Biochemist: The target is a DUF3850 domain-containing protein from Tunavirinae.

Target sequence: MKRKQHDLKIEPVHFFGVQMGGKKAEFRLNDRDFQEGDVLRLREWHYGDYTGREVSVLITDVTDVTKYINRANADTHNGNNFVMLSFNILPGTLCNKVYV

Starting minibinder: NKYLRLFFNINKKLVSLVKSGMDPDEAQEIMNKEIRDIIKGLKEEAGDNEEERARAQMAENMLLDRVKMDAAHAKKNGTIPEVDYSDFQ

Structural biologist: Every structure and outcome here is a computed prediction, untested by experiment.

Biochemist: What do R55L and A59Y do? In the binder's third helix, both original residues touch target M20, and R55 hydrogen-bonds to its backbone.

Structural biologist: Predicted affinity is far lower, and the model cannot place the binder reliably. Leucine's side chain cannot make that hydrogen bond, and tyrosine may crowd alanine's small space.

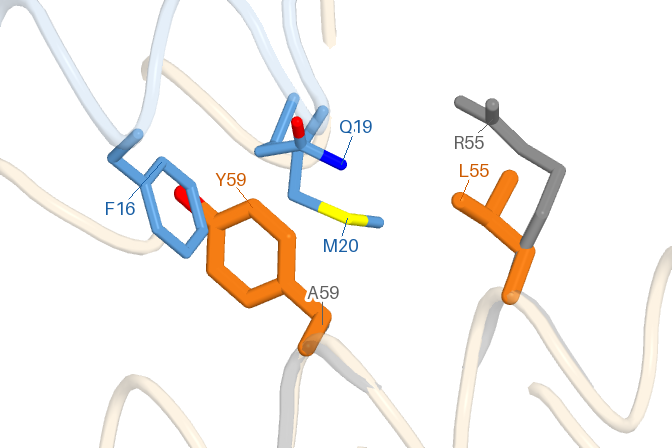
R55L and A59Y overlaid on the earlier pose near target F16, Q19 and M20, with old side chains gray, new ones orange and target residues blue. These views use one predicted model apiece and draw its polar contacts as dashes; the description keeps to bonds found in a majority of the models.

Biochemist: And N1L with L4H? Both N-terminal residues touch target G21, with N1 hydrogen-bonding to its backbone.

Structural biologist: This variant is much less likely to bind, by the model, and its position is uncertain. Losing a polar contact or making a hydrophobic helix position polar could be responsible.

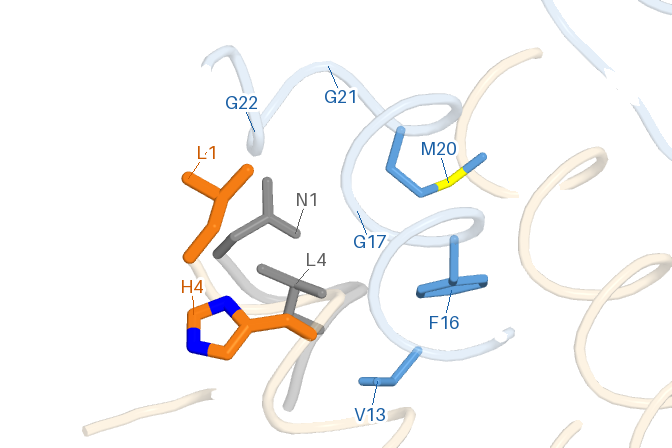
N1L and L4H near target F16, M20 and G21.

Biochemist: What about M62Y and P81E? M62, in the third helix, lies against target F15, F16, Q19, M20 and R53. Loop residue P81 touches target Y47.

Structural biologist: Predicted affinity is higher, making this the best design so far. Y62 sits against target F15, F16, E44 and R53, hydrogen-bonding to E44 and the P12 backbone. E81 hydrogen-bonds to target H46 and, through its backbone, Y47. The N-terminus lets go of target G21. A ring with a polar tip plausibly suits this partly aromatic, partly charged pocket, though either mutation could supply the gain.

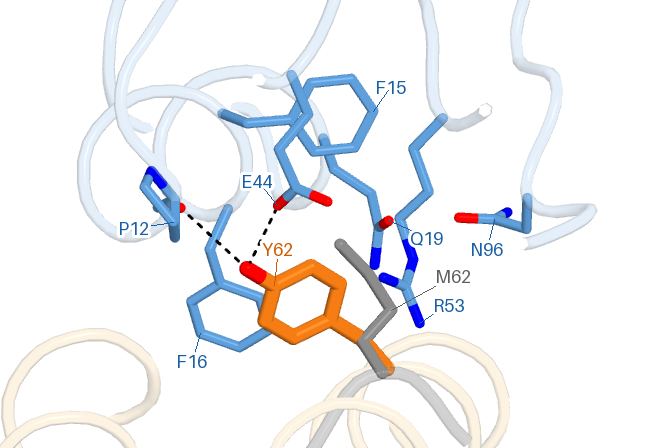
M62Y among target P12, F15, F16, E44 and R53.

Biochemist: On that design, what about E81Q and F88M? E81 hydrogen-bonds to target H46 and Y47, while F88, near the C-terminus, touches target V13 and H14.

Structural biologist: Predicted affinity is about the same, so neither is kept. Q81 loses the H46 bond but retains the backbone bond to Y47, and M88 covers the same residues as before. The H46 bond looks dispensable.

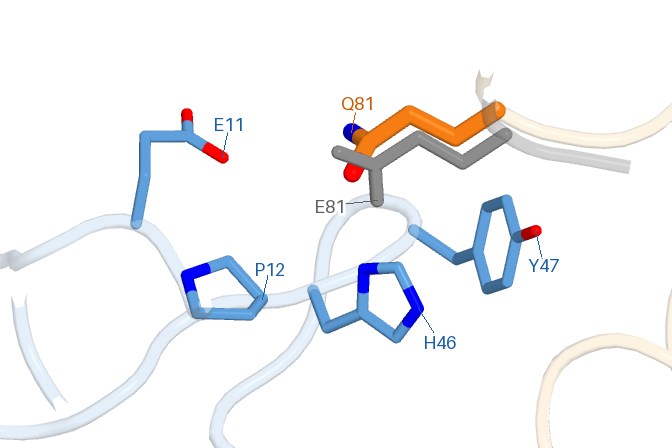
E81Q beside target H46 and Y47.

Biochemist: How about F7V and Y62M? F7, in the first helix, rests on target P12, V13 and F16, and Y62 fills the pocket by target F15 and E44.

Structural biologist: A far weaker binder is expected, with no dependable pose. Both mutations remove aromatic rings from around target F16. The starting design also has M62, so shrinking F7 may well contribute.

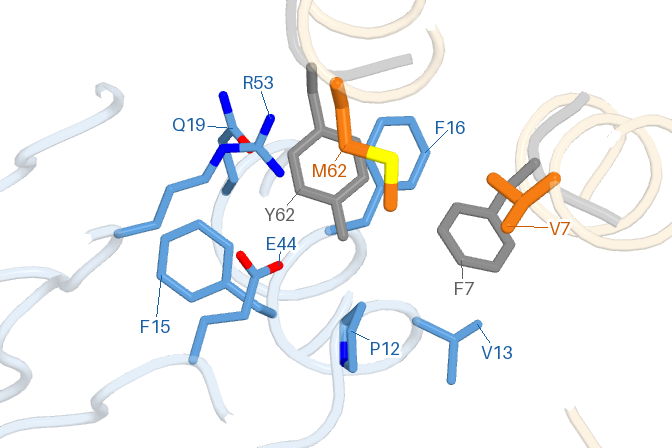
F7V and Y62M near target P12, V13, F15 and F16.

Biochemist: And Y62K with E81D? These replace the ring beside target R53 and the glutamate bonded to target H46.

Structural biologist: By the model, binding is far less likely, and no clear arrangement emerges. Lysine would exchange the ring for a positive charge near R53, a plausible penalty, though aspartate's shorter reach comes with it.

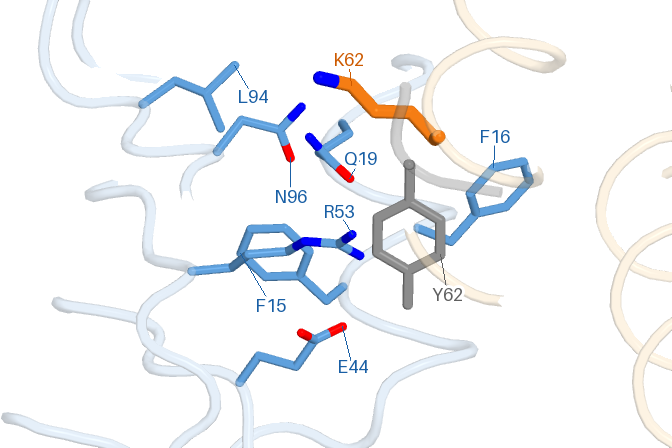
Y62K near target F15, F16, E44 and R53.

Biochemist: What happens with Y62L and L63F? Both original residues touch target F16, and Y62 extends to target E44.

Structural biologist: Predicted affinity is much lower. F63 still meets F16, but L62 touches only target F16 and M20, losing tyrosine's hydrogen bonds and its reach to F15, E44 and R53. A neighboring ring apparently cannot substitute for one in the pocket.

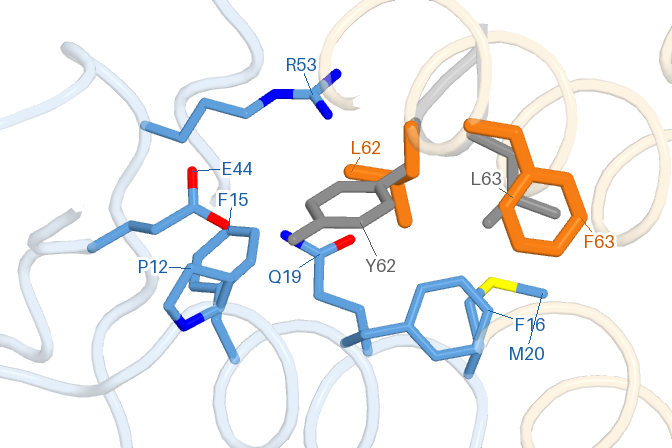
Y62L and L63F near target F15, F16 and M20.

Biochemist: What about Y62E and H73F? Y62 lies between target F16 and R53, while H73, farther along the helix, touches target Y47.

Structural biologist: This is expected to be a much weaker binder, and the model settles on no pose. Glutamate might pair with R53, but it would also put a negative charge near target E44 and the phenylalanines. H73F's share is unknown.

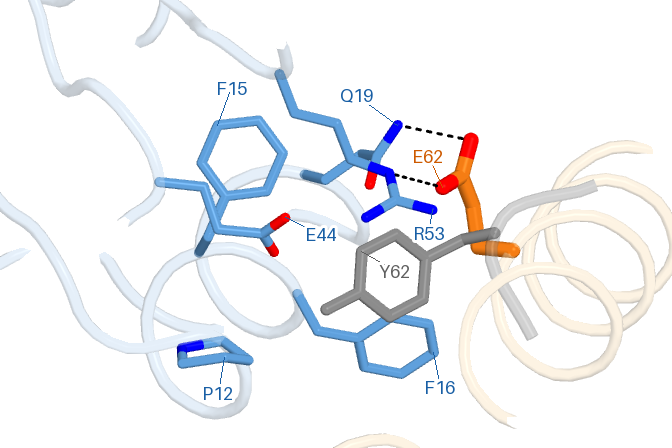
Y62E near target F15, F16, E44 and R53.

Biochemist: And R55I with H73W? R55 bonds to the target M20 backbone, and H73 leans on target Y47.

Structural biologist: Predicted affinity is lower. W73 still meets Y47, but I55 only grazes M20, and binder L63 loses target F16. The missing backbone bond is a possible cause, although tryptophan's bulk could matter too.

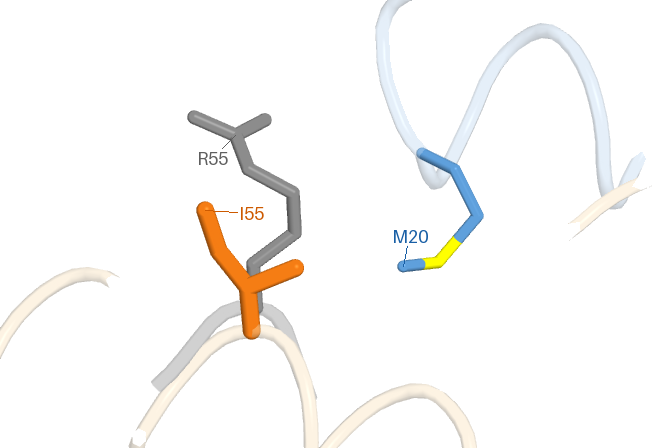
R55I beside target M20.

Biochemist: How do M69Q and E81D fare? M69, in the third helix, touches target H46 and T51. E81 bonds to target H46 and Y47.

Structural biologist: The variant is about as likely to bind, by the model, and is not adopted. D81 keeps glutamate's contacts, Q69 shifts to target V98, and binder D70 loses its bond to H46. Aspartate's tolerance here points toward lysine as the problem in Y62K with E81D.

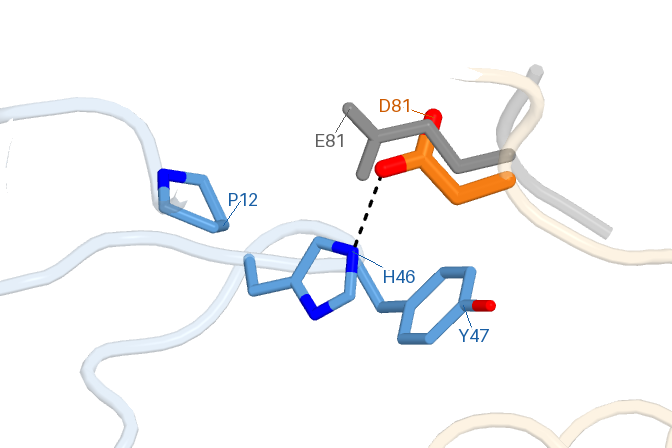
E81D beside target H46 and Y47.

Biochemist: What about Y62N and D70N? Y62 hydrogen-bonds to target P12 and E44, and D70, two helical turns along, to target H46 and Y47.

Structural biologist: Predicted affinity is far lower, with no trustworthy placement. Asparagine is probably too small and polar to replace the ring, and neutralizing D70 may weaken its hydrogen bonds.

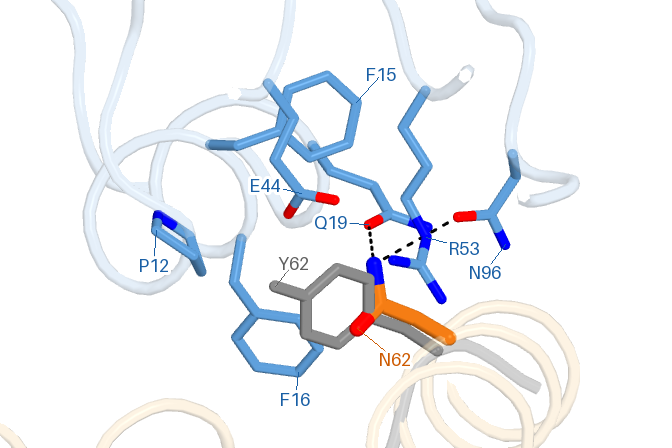
Y62N near target P12, F15, F16 and E44.

Biochemist: And D70S with I80K? D70 bridges target H46 and Y47, while loop residue I80 just brushes Y47.

Structural biologist: A weaker binder is expected. S70 bonds only to Y47, and K80 makes no lasting contact. Binder R66 also loses its packing against H46. Aspartate's branched tip may span both target side chains better than a lone hydroxyl, though I80K could contribute.

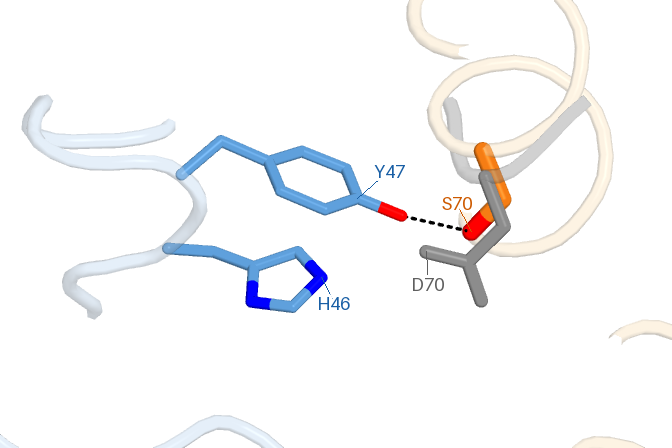
D70S beside target H46 and Y47.

Biochemist: What do N32S and D65G do? N32, in the second helix, has no stable target contact. D65, in the third, forms a salt bridge with target R53.

Structural biologist: The variant is more likely to bind, by the model, and becomes the best design so far. S32 stays clear of the target, and G65 only skims target R53 and V98. However, binder Y62 gains target Q19 and a backbone bond to R53, and binder K68 reaches target V100. Removing the side chain may let the helix settle closer, outweighing the salt bridge, but an indirect effect of N32S remains possible.

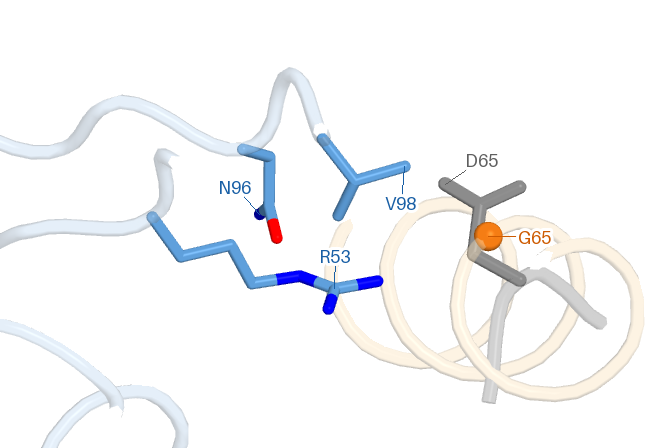
D65G near target R53, N96 and V98.

Biochemist: From there, what about L4K and R55F? L4 now grazes target V13 and F16, and R55 bonds to the target M20 backbone.

Structural biologist: Predicted affinity is lower. K4 hardly reaches F16, and F55 rests on M20 without the hydrogen bond. Every hydrophobic replacement of R55 accompanies a setback, suggesting that bond matters, although each has a partner mutation.

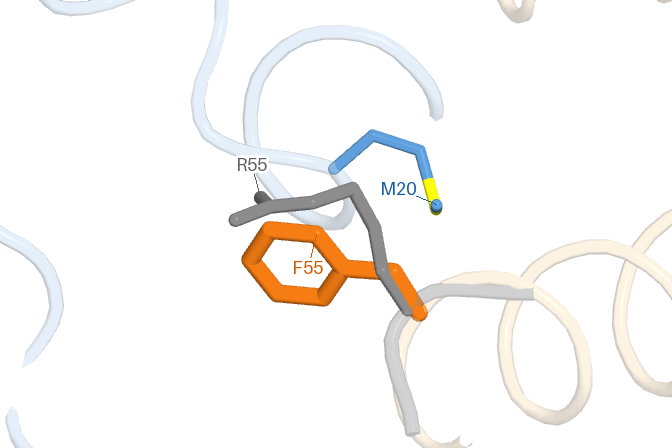
R55F beside target M20.

Biochemist: And Y3F with A72I? Y3, in the first helix, lies on target F16 and M20. A72, in the third, brushes target V100.

Structural biologist: Expected binding strength is essentially unchanged, so both are left behind. F3 keeps the same partners, suggesting the ring matters more than the hydroxyl. I72 finds no consistent contact despite its size.

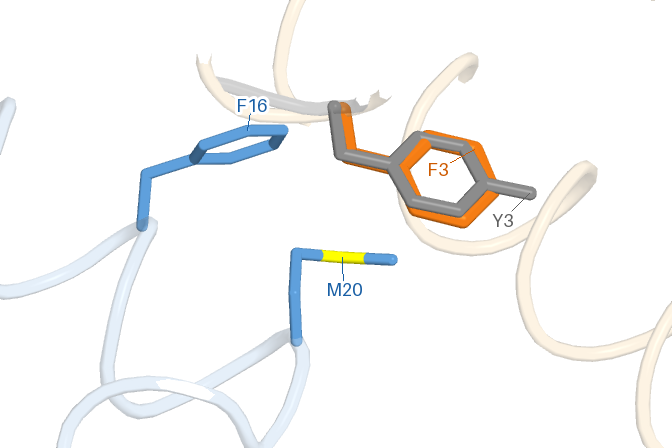
Y3F beside target F16 and M20.

Biochemist: What about Y62F and M69I? Y62's hydroxyl sits by target P12 and E44, and M69 now touches target H46, T51 and V98.

Structural biologist: Predicted affinity is about level, and the best design so far stands. F62 loses the bonds to P12 and E44 but keeps most pocket contacts. I69 meets target Y47, T51, V98 and V100. The ring seems to be the main requirement at 62, unless isoleucine is masking a loss.

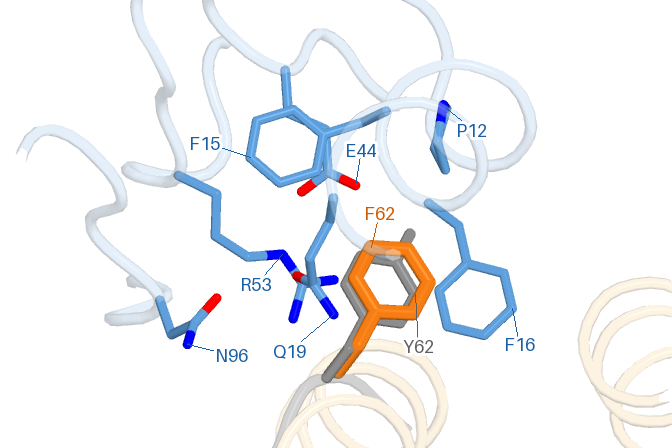
Y62F among target P12, F15, F16, E44 and R53.

Biochemist: And R66S with M69I? R66, in the third helix, hydrogen-bonds to target H46, while M69 touches target H46, T51 and V98.

Structural biologist: This is expected to be a stronger binder, and both mutations carry forward. S66 hydrogen-bonds to target R53, and Y62 gains a bond there too. I69 again covers target Y47, T51, V98 and V100, and binder A72 reaches V100. Serine may help by removing a bulky positive side chain near R53, while isoleucine suits the valines, but neither is tested alone.

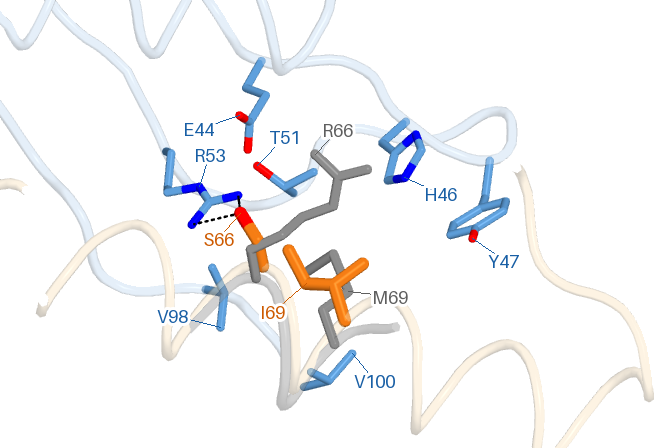
R66S and M69I near target Y47, T51, R53, V98 and V100.

Biochemist: On that design, what about G65E and E81I? G65 skims target R53 and V98, and E81 touches target H46 and Y47.

Structural biologist: Predicted affinity is far lower, so neither stays. I81 keeps the backbone bond to Y47 but loses H46. E65 touches R53 without a salt bridge, binder Y62 and S66 lose hydrogen bonds to R53, and binder K68 loses target V100. A side chain at 65 may push the helix away, though I81 could share the blame.

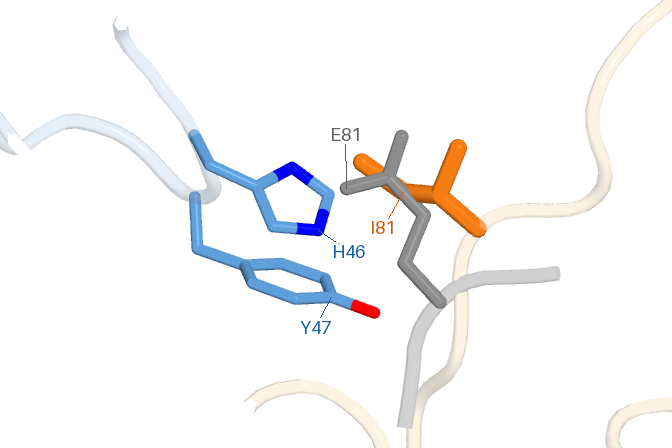
E81I beside target H46 and Y47.

Biochemist: Which design is best overall?

Structural biologist: The one combining N32S, M62Y, D65G, R66S, M69I and P81E. Its interface is confidently modelled, and its predicted affinity is far higher than the starting design's.

Final sequence: NKYLRLFFNINKKLVSLVKSGMDPDEAQEIMSKEIRDIIKGLKEEAGDNEEERARAQMAENYLLGSVKIDAAHAKKNGTIEEVDYSDFQ

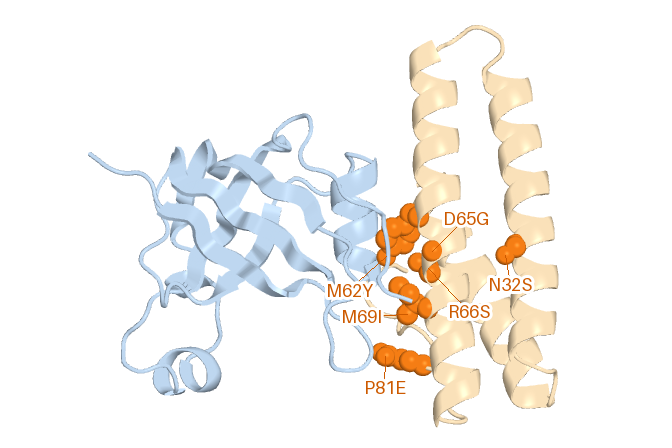
The final complex, with the target pale blue, the binder pale orange and side chains differing from the start as orange spheres.

Biochemist: What does this target want from a binder?

Structural biologist: Bearing in mind that the mutations come in pairs, the predictions favor an aromatic ring at binder position 62, between target F15, F16 and R53. Binder rings at 3, 7 and 8 cover the neighboring patch of target P12, V13, F16 and M20, while phenylalanine or methionine at 88 meets target V13 and H14.

Near target R53 they favor small binder residues, glycine at 65 and serine at 66, followed by isoleucine at 69 against target V98 and V100. They also favor keeping binder R55 for the target M20 backbone and binder D70 for target H46 and Y47, with glutamate, aspartate or glutamine at 81 alongside.

They argue against nonaromatic residues at 62, hydrophobic replacements at 55, removing the carboxylate at 70, and crowding position 65, even with an acid that could pair with target R53.